The target is a DNA-binding transcriptional regulator of the MarR family from Arthrobacter.

Target sequence: MASSADYVPFVLLLRQLQLTSGNLRAGIAKELGVSMAELNALSHAADQEGLTPKKLSELMDLTTGSMTTMIDRLERSGLLVRQPHPTDRRSIRLALTPGGRQAMRWVNRLYLDAVIAAFNATPDSDLAAQTEFIEALSASLDASTPKGSAG

Starting binder sequence: MKEIETYAKAIKLNIKIYLLMKKTAEKKGKELTEEEKKEFKKDLKEIIELYKKAKKKEKKKEKKKK

A model of the two together, with the target as the first chain:
């Protein structure tokens, strides 16, 4: 089994990947005329049915005021809309507009193309094995996340 | 901001993104799938309908003020 020091180059590559992904998202945000935070909010709306403003603020670690301002900007841009919640009429849900749906299809296409190209460039890679590893790493990072100083 | 302006921006953005998707596919020697084309047409039609409703609503509002 490898020592802890043997994993350090891999950890550094994870940080580099995070920066590279950020560059891609920044380019997408620029083309769409939105902030990075706004693009992230659109991504959450694409991934979750019945997304509420409260859940979005929890996912993004935003204050209610900041989240409200961001949602207002996205509505004015024609990318997101507030609607009555489908199962609780007293609640508001966030939904992608047709423009928002098309934006997220483009984002997904760009990510898909990049992943396919990476596998083509590394023909010995196994998609199932890589998927399993990413799942395990994500779970481990989540488990390692501090809950906050109040505890 | 007025609904008319919002939907006009959405129409322009929808078309821009579609062209970006076509360009991306073209660079890889491919075309958009029939599903992608179908979804674009469906979404664009929906935005145009919303735009028309907003314009009709604004005309009624202006007549009431007079």
């Amino acid at each position: 089994m490898a020592s802890s020091a043997d994993y350090v180059p891999f950890v550094l590559l994870l940080r580099q990947l995070q920066l590279t992904s950020g560059n891609l998202r920044a380019g997408i945000a620029k083309e769409l005329g939105v902030s990075m935070a706004e693009l992230n909010a659109l991504s959450h709306a694409a991934d979750q049915e019945g997304l509420t403003p409260k859940k979005l603020s929890e996912l993004m670690d935003l204050t209610t005021g900041s989240m409200t301002t961001m949602i207002d900007r996205l509505e004015r841009s024609g990318l997101l809309v507030r609607q009555p919640h489908p199962t609780d009429r007293r609640s508001i849900r966030l939904a992608l507009t047709p423009g928002g749906r098309q934006a997220m299809r483009w984002v997904n296409r760009l990510y898909l193309d990049a992943v396919i190209a990476a596998f083509n460039a590394t023909p010995d890679s196994d998609l199932a094995a890589q998927t399993e590893f990413i799942e395990a790493l994500s779970a481990s990072l989540d488990a390692s996340t501090p809950k906050g100083s109040a505890g | 901001m007025k609904e008319i302006e919002t939907y006009a921006k959405a129409i322009k953005l929808n078309i821009k993104i579609y062209l970006l998707m076509k360009k991306t596919a073209e660079k890889k020697g491919k075309e958009l799938t029939e599903e992608e084309k179908k979804e674009f047409k469906k979404d664009l039609k929906e935005i145009i309908e919303l735009y028309k409703k907003a314009k009709k609503k604004e005309k009624k509002k202006e007549k009431k003020k007079k």

All structures and binding outcomes here are computed, and none has been tested by experiment.

In the first trial, swap the binder's Glu46 to Phe and it ends up a weaker predicted binder than the starting design. This second-helix change trades a carboxylate for an aromatic ring, but neither version docks convincingly, so there are no contacts to explain the drop. The starting design remains the running best.

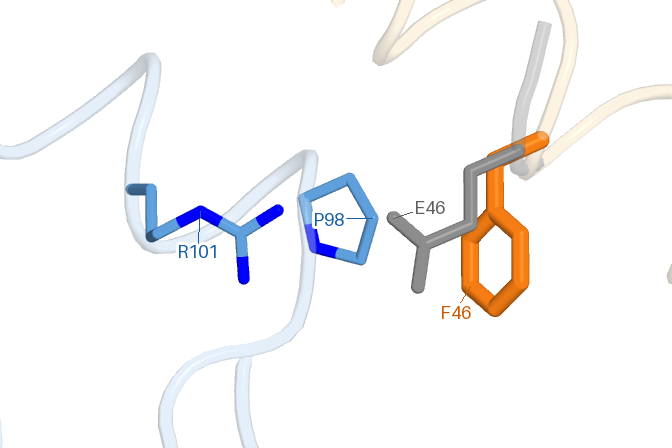
Glu46 to Phe with target Pro98 and Arg101, showing the old side chain in gray, the new one in orange and target residues in blue. Only one of the repeated predictions is pictured each time, with dashes for its possible hydrogen bonds; the discussion ignores those that don't recur across predictions.

The variant with Leu13 to Ala, in the binder's first helix, behaves as a greatly improved binder in the prediction. There is now a credible pose, with Ala13 against the target's loop residue Gly78. A glycine lets a helix come very close, and the leucine was probably too bulky to allow that. Ala13 is carried forward.

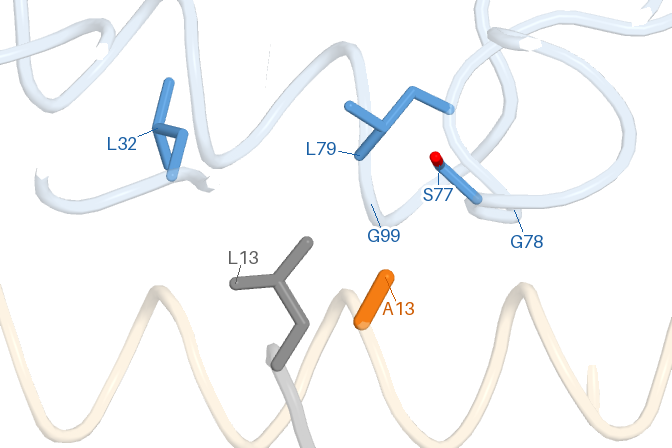
Leu13 to Ala, with target Leu32, Ser77, Gly78, Leu79 and Gly99.

Upon changing Glu3 to Lys and Asn14 to Val, the complex is predicted to form more readily. Glu3 had no lasting contact, whereas Lys3 lies along the target's strand at Val81 and hydrogen-bonds to the Arg82 backbone. Val14 offers target Pro98 a greasier surface than the asparagine did. The binder's Thr6 also gains a hydrogen bond to the backbone of target Glu75, and its Ala10 meets Gly78, while its Tyr18 eases off Gln102. Either change could be responsible, and both are kept.

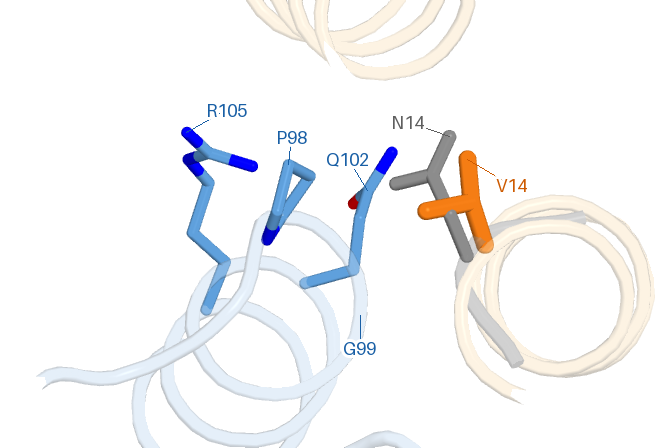
Asn14 to Val, with target Pro98, Gly99, Gln102 and Arg105.

Swap Tyr7 to Met, Ile17 to Leu and Lys28 to His, all in the first helix, and predicted binding ends up weaker. Met7 loses the tyrosine's glancing contact with target Val81, Leu17 keeps Gln102 and Ala103 but misses Leu32, and His28 touches Asp113 without the lysine's salt bridge. The binder shifts, gaining contacts around target Arg105, Arg109 and Asp113 but losing the backbone hydrogen bonds from Lys3 and Thr6. No single change can be blamed, and none is kept.

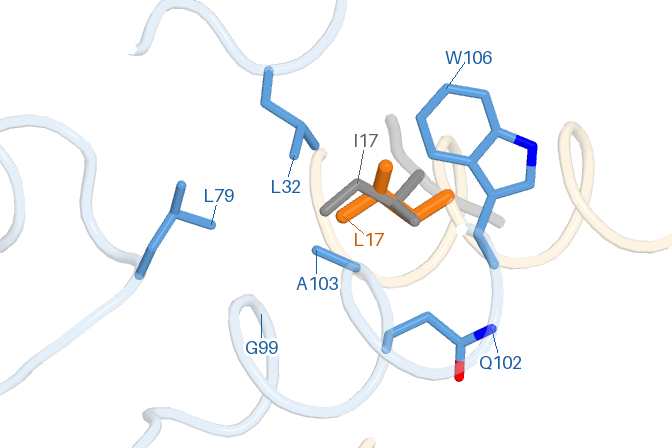
Ile17 to Leu, with target Leu32, Leu79, Gly99, Gln102, Ala103 and Trp106.

The Glu46 to Asp variant behaves as a compromised binder in the model. Aspartate keeps the salt bridge to target Arg101 but no longer rests on Pro98, and the binder's Thr6 and Lys16 lose their hydrogen bonds to the Glu75 and Glu31 backbones. Charge alone seems insufficient here: glutamate's extra methylene probably lets it serve both arginine and proline. Glu46 stays.

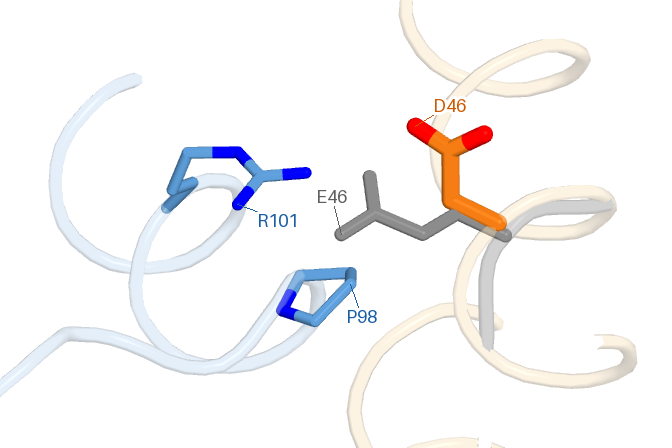
Glu46 to Asp, with target Pro98 and Arg101.

Upon changing Ala10 to Leu, Lys16 to His and Lys28 to His, the complex is expected to form far less readily. Leu10 keeps target Gly78 but loses Thr97, His16 only grazes Glu31 where the lysine bonded to its backbone, and His28 again lacks the Asp113 salt bridge. The pose moves, adding some contact with Gln102 and Trp106 but undoing the hydrogen bonds from Lys3 and Thr6. Losses all along the first helix plausibly add up, and the running best stands.

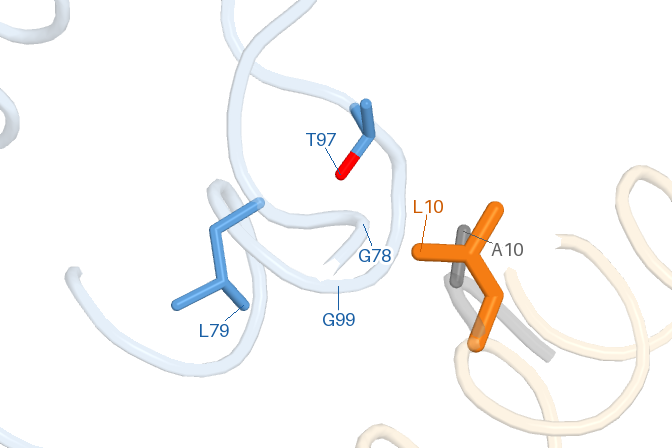
Ala10 to Leu, with target Gly78, Leu79, Thr97 and Gly99.

Swap Ala10 to His alone and the design is predicted to bind much like the running best. Histidine touches target Gly78 and Thr97 as alanine did, so this site can take a larger side chain. New contacts from the binder's Lys9, Val14 and Ile17 to Gly78 or Gly99 may offset the lost hydrogen bonds from Lys3 and Thr6. The change is not kept.

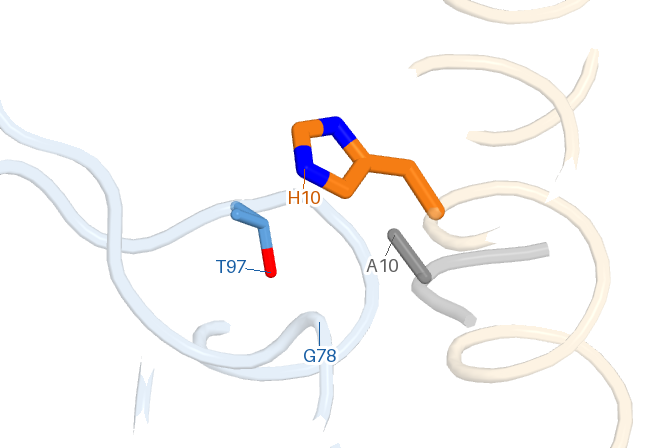
Ala10 to His, with target Gly78 and Thr97.

The Ala10 to Ser variant behaves as an improved binder in the calculation. Serine still sits against target Gly78, and now hydrogen-bonds to Thr97 and to the backbones of Gly78 and Gly99. The glycines leave their main chain exposed, and a small hydroxyl can apparently satisfy these polar groups, as a methyl cannot, without disturbing the fit. Ser10 joins the running best.

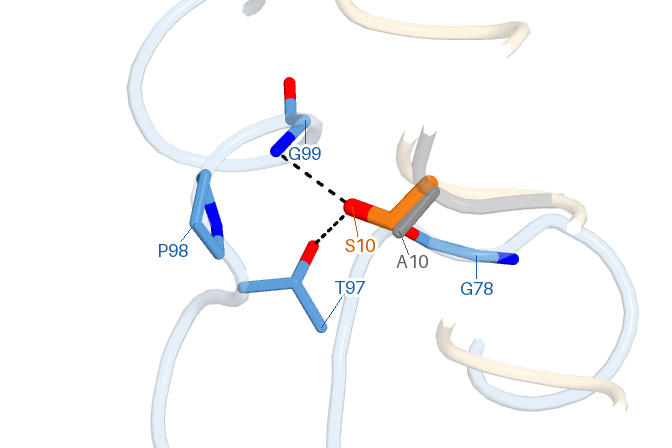
Ala10 to Ser, with target Gly78, Thr97, Pro98 and Gly99.

Upon changing Asp43 to Asn in the second helix, the modelled complex forms about as readily. Asparagine stays on target Pro98 and exchanges the salt bridges with Arg101 and Arg105 for a hydrogen bond to Gln102. Exposed salt bridges often contribute less than their appearance suggests, which may be why a neutral amide does as well. Asp43 is retained.

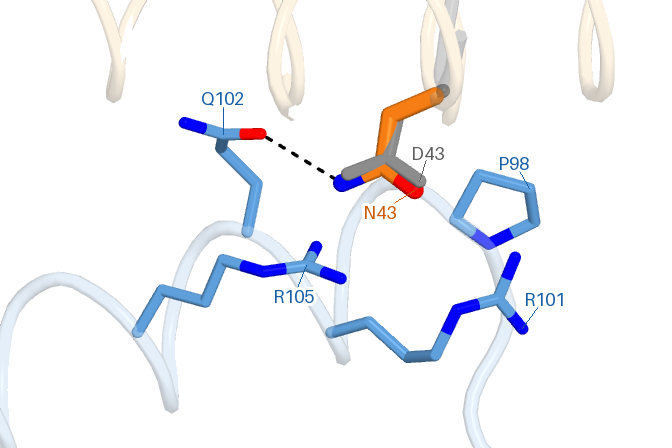
Asp43 to Asn, with target Pro98, Arg101, Gln102 and Arg105.

Swap Leu19 to Glu, Asp43 to Arg and Glu46 to Ala and the result is a far weaker predicted binder. Position 19 stays clear of the target either way. Arg43 contacts target Arg101 and hydrogen-bonds to Gln102, but brings positive charge close to Arg105, while Ala46 loses both Pro98 and Arg101. Removing both acids from this basic patch and adding a cation is the likely trouble, though the changes cannot be separated. All are dropped.

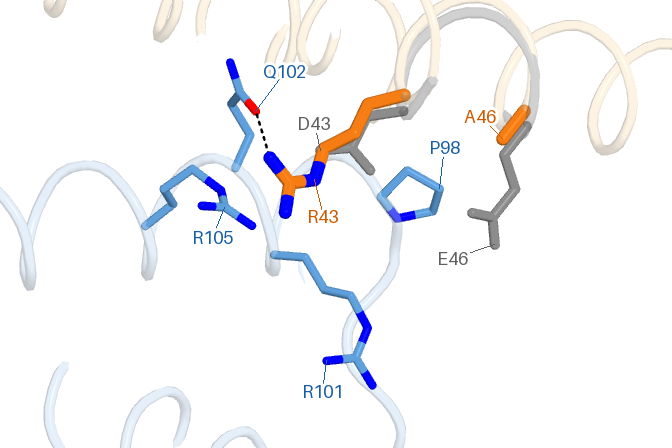
Asp43 to Arg and Glu46 to Ala, with target Pro98, Arg101, Gln102 and Arg105.

The Tyr18 to Ile variant behaves, by prediction, as a binder equivalent to the running best. Both side chains merely brush target Gln102 from the first helix, so the ring and its hydroxyl seem to add little at this edge of the interface. Tyr18 stays.

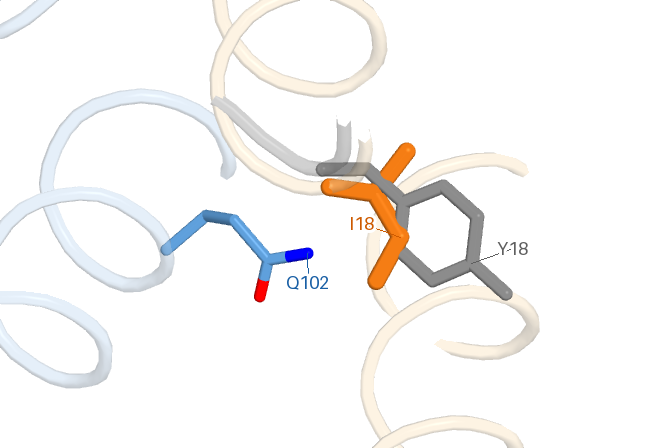
Tyr18 to Ile, with target Gln102.

Upon changing Ile47 to Glu in the second helix, the complex is predicted to form less readily. Glutamate still reaches target Pro98, but the binder's Thr6 lets go of Glu75 and its Ser10 loses the hydrogen bond to Gly78. A carboxylate is a poor partner for a proline ring, and the mismatch may unsettle the neighbouring helix. Ile47 is retained.

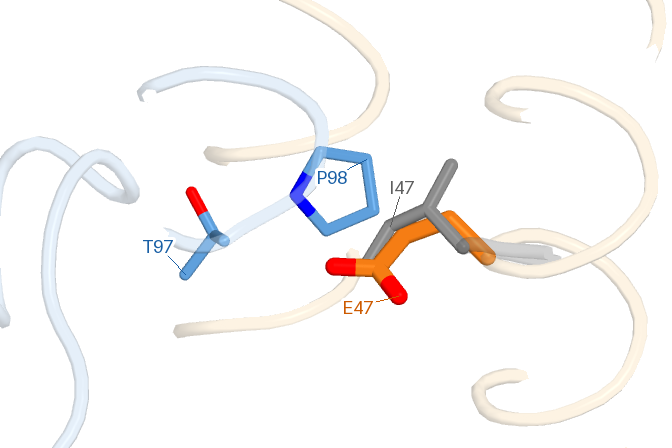
Ile47 to Glu, with target Thr97 and Pro98.

Swap Ile17 to Lys and the binder ends up far weaker in the prediction. The isoleucine nestles among target Leu32, Gln102, Ala103 and Trp106, whereas the lysine variant finds no reliable pose. Burying a charge in this largely hydrophobic pocket is probably too costly, and Ile17 stays.

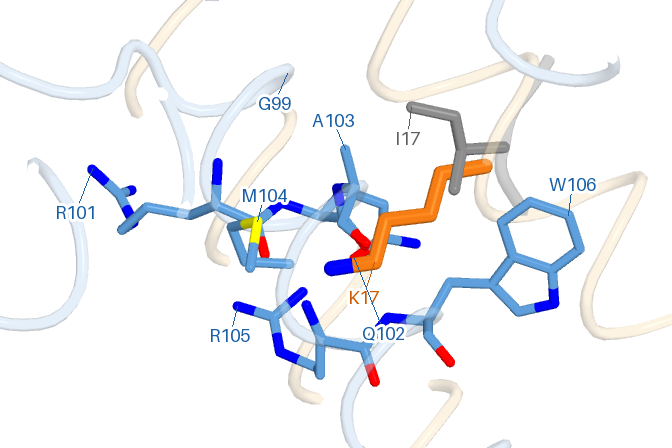
Ile17 to Lys, with the variant laid onto the earlier design's pose beside target Gln102, Ala103, Trp106 and their neighbours.

The variant with Thr6 to Ile, Lys28 to Asn and Lys30 to Arg behaves as an improved binder in the model. Ile6 gives up the hydrogen bond to the target's Glu75 backbone but spans Glu75 and Val81 with its larger nonpolar surface. Asn28 hydrogen-bonds to target Asp113 in place of the lysine's salt bridge. In the binder's loop, where Lys30 made no lasting contact, Arg30 takes over that bridge and lies against target Arg109 despite their like charges. The binder's Val14 and Asp43 also gain contact with Gln102. The changes share the credit and all go forward.

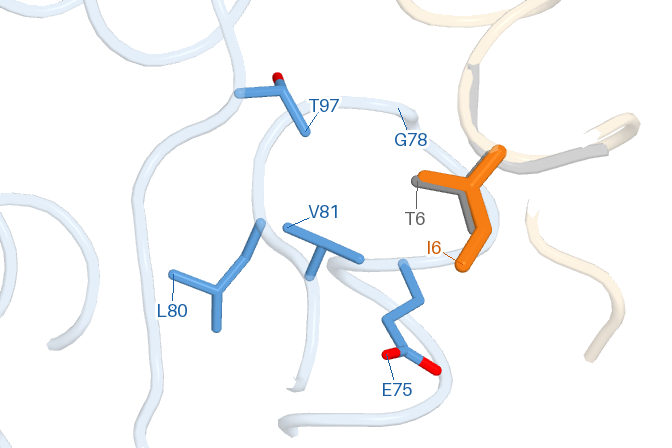
Thr6 to Ile, with target Glu75, Gly78, Leu80, Val81 and Thr97.

Upon changing Tyr7 to Leu, Arg30 to His and Glu36 to Asp, the predicted complex forms far less readily. Leu7 loses the light touch on target Val81, and the shorter, mostly neutral His30 reaches neither Arg109 nor Asp113. Asp36, in the second helix, preserves the salt bridge to Arg109. New hydrogen bonds form to Gln102, but the binder's Met1 leaves Glu75 and Arg76, and its Lys3 leaves Val81. Both ends of the first helix appear to loosen, and nothing is kept.

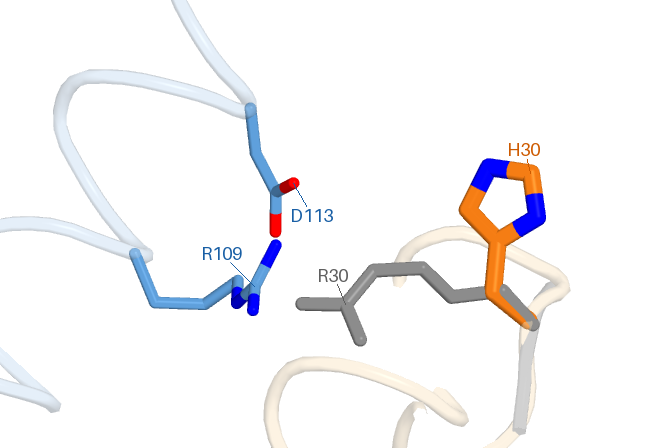
Arg30 to His, with target Arg109 and Asp113.

Swap Lys9 to Asn, Thr24 to Ser and Glu39 to Phe and predicted binding ends up about level with the running best. Asn9 hydrogen-bonds to the backbone of target Arg76, which the lysine only skimmed. Ser24 keeps the hydrogen bond to Trp106 but loses Leu110, and Phe39, in the second helix, leans on Arg105 without the glutamate's salt bridge. The effects are either small or cancelling, and the running best stands.

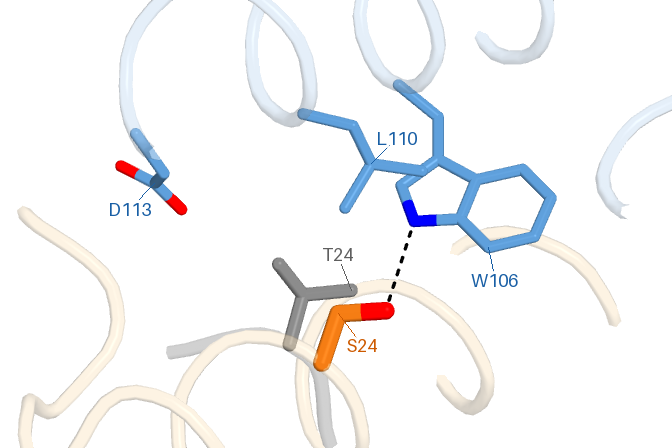
Thr24 to Ser, with target Trp106, Leu110 and Asp113.

The variant with only Lys9 to Asn behaves as an equivalent binder in the calculation. The hydrogen bond to the target's Arg76 backbone reappears, replacing faint contacts with Arg76, Ser77 and Gly78. At the rim of the interface it may do little more than replace a bond to water. Lys9 stays.

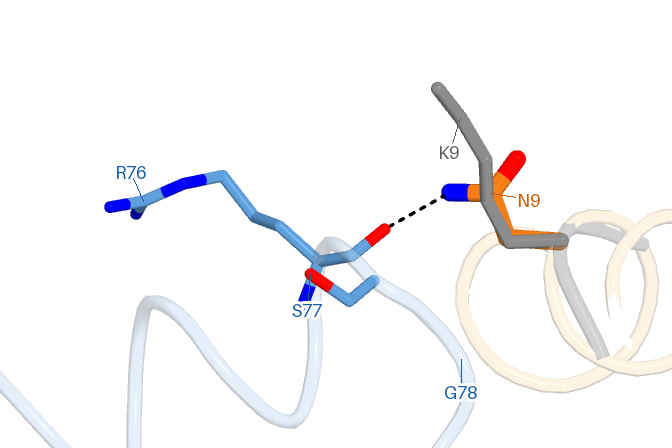
Lys9 to Asn, with target Arg76, Ser77 and Gly78.

Upon changing only Thr24 to Ser, the complex is expected to form about as readily. The hydroxyl still bonds to target Trp106, and the lost contact with Leu110 seems dispensable. The binder's Met21 replaces its Val14 and Asp43 against Gln102. Since the changes at 9 and 24 are each neutral alone, Phe39 was probably near neutral too. Thr24 is retained.

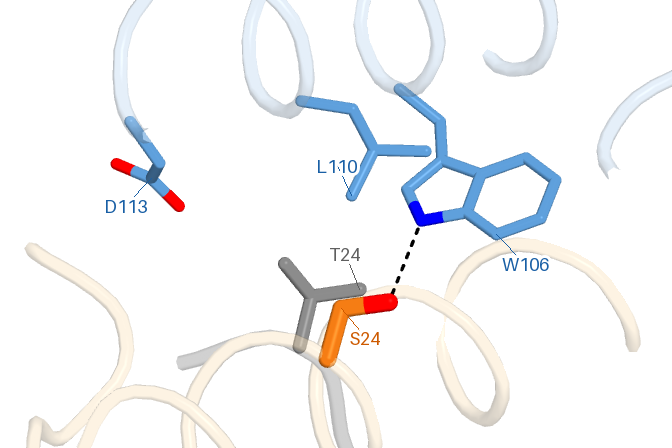
Thr24 to Ser, with target Trp106, Leu110 and Asp113.

Swap Ile6 to Arg, Tyr7 to Phe and Ile47 to Phe and the design ends up a much weaker predicted binder. Arg6 leaves target Val81 and hardly meets Glu75, Phe7 loses the tyrosine's slight contact with Val81, and Phe47 makes only marginal contact with Pro98. The binder's Met1 and Lys3 lose contacts as well. The larger side chains at 6 and 47 may fit less snugly than the isoleucines, but no change is isolated and none is kept.

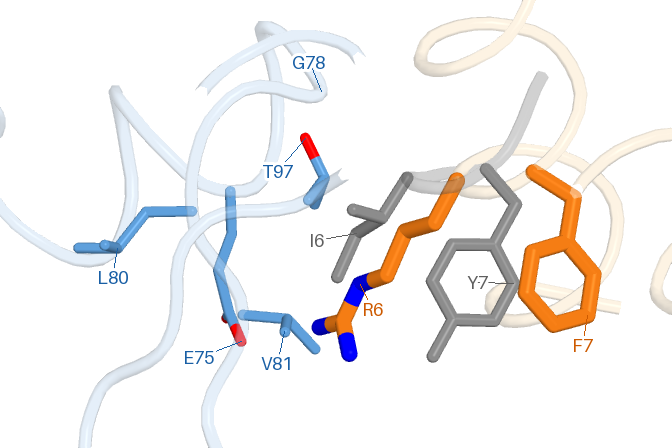
Ile6 to Arg and Tyr7 to Phe, with target Glu75, Gly78, Leu80, Val81 and Thr97.

The best design overall carries Glu3 to Lys, Thr6 to Ile, Ala10 to Ser, Leu13 to Ala, Asn14 to Val, Lys28 to Asn and Lys30 to Arg. It has a confidently modelled interface and is predicted to bind far better than the starting design.

Final binder sequence: MKKIEIYAKSIKAVIKIYLLMKKTAEKNGRELTEEEKKEFKKDLKEIIELYKKAKKKEKKKEKKKK

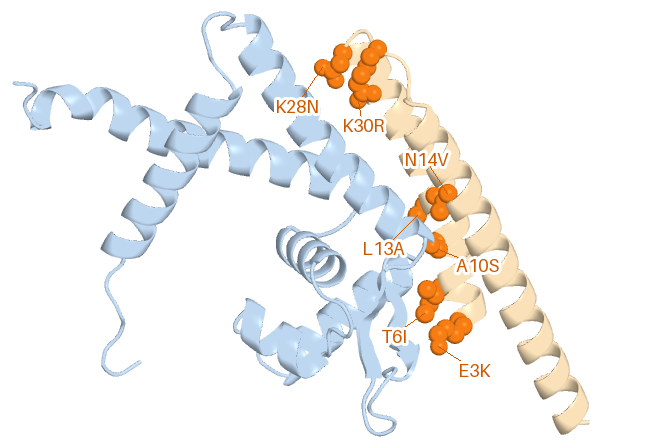
The whole final complex, with the target in pale blue, the binder in pale orange and side chains that differ from the start as orange spheres.

The predictions favor a first helix that lies close against the target's Gly78 and Gly99, with a small residue at binder position 13 and a small hydroxyl at 10. Position 17 needs a hydrophobic side chain, isoleucine being the best seen, for the pocket of target Leu32, Ala103 and Trp106. The binder's Leu20 and Met21 also cover that tryptophan, and threonine or serine at 24 hydrogen-bonds to it. The favored ends of the helix, supported only by combined changes, have Lys3 and Ile6 on target Val81, and Asn28 with the loop's Arg30 on Asp113.

Around target Pro98, the models favor nonpolar cover from the binder's Val14, Ile47 and Leu50, and a full-length glutamate at 46 that also reaches Arg101. The other second-helix acids, at 36, 39 and 43, face target Arg101, Arg105 and Arg109, though 43 and probably 39 can each go neutral. Positions 9 and 18 tolerate the changes tried. The things to avoid are bulk at 13, lysine at 17, an acid at 47, a shorter side chain at 46 and, probably, positive charge at 43. Every variant lacking Tyr7 is also predicted to bind more weakly, but each carries other changes, so its role remains uncertain.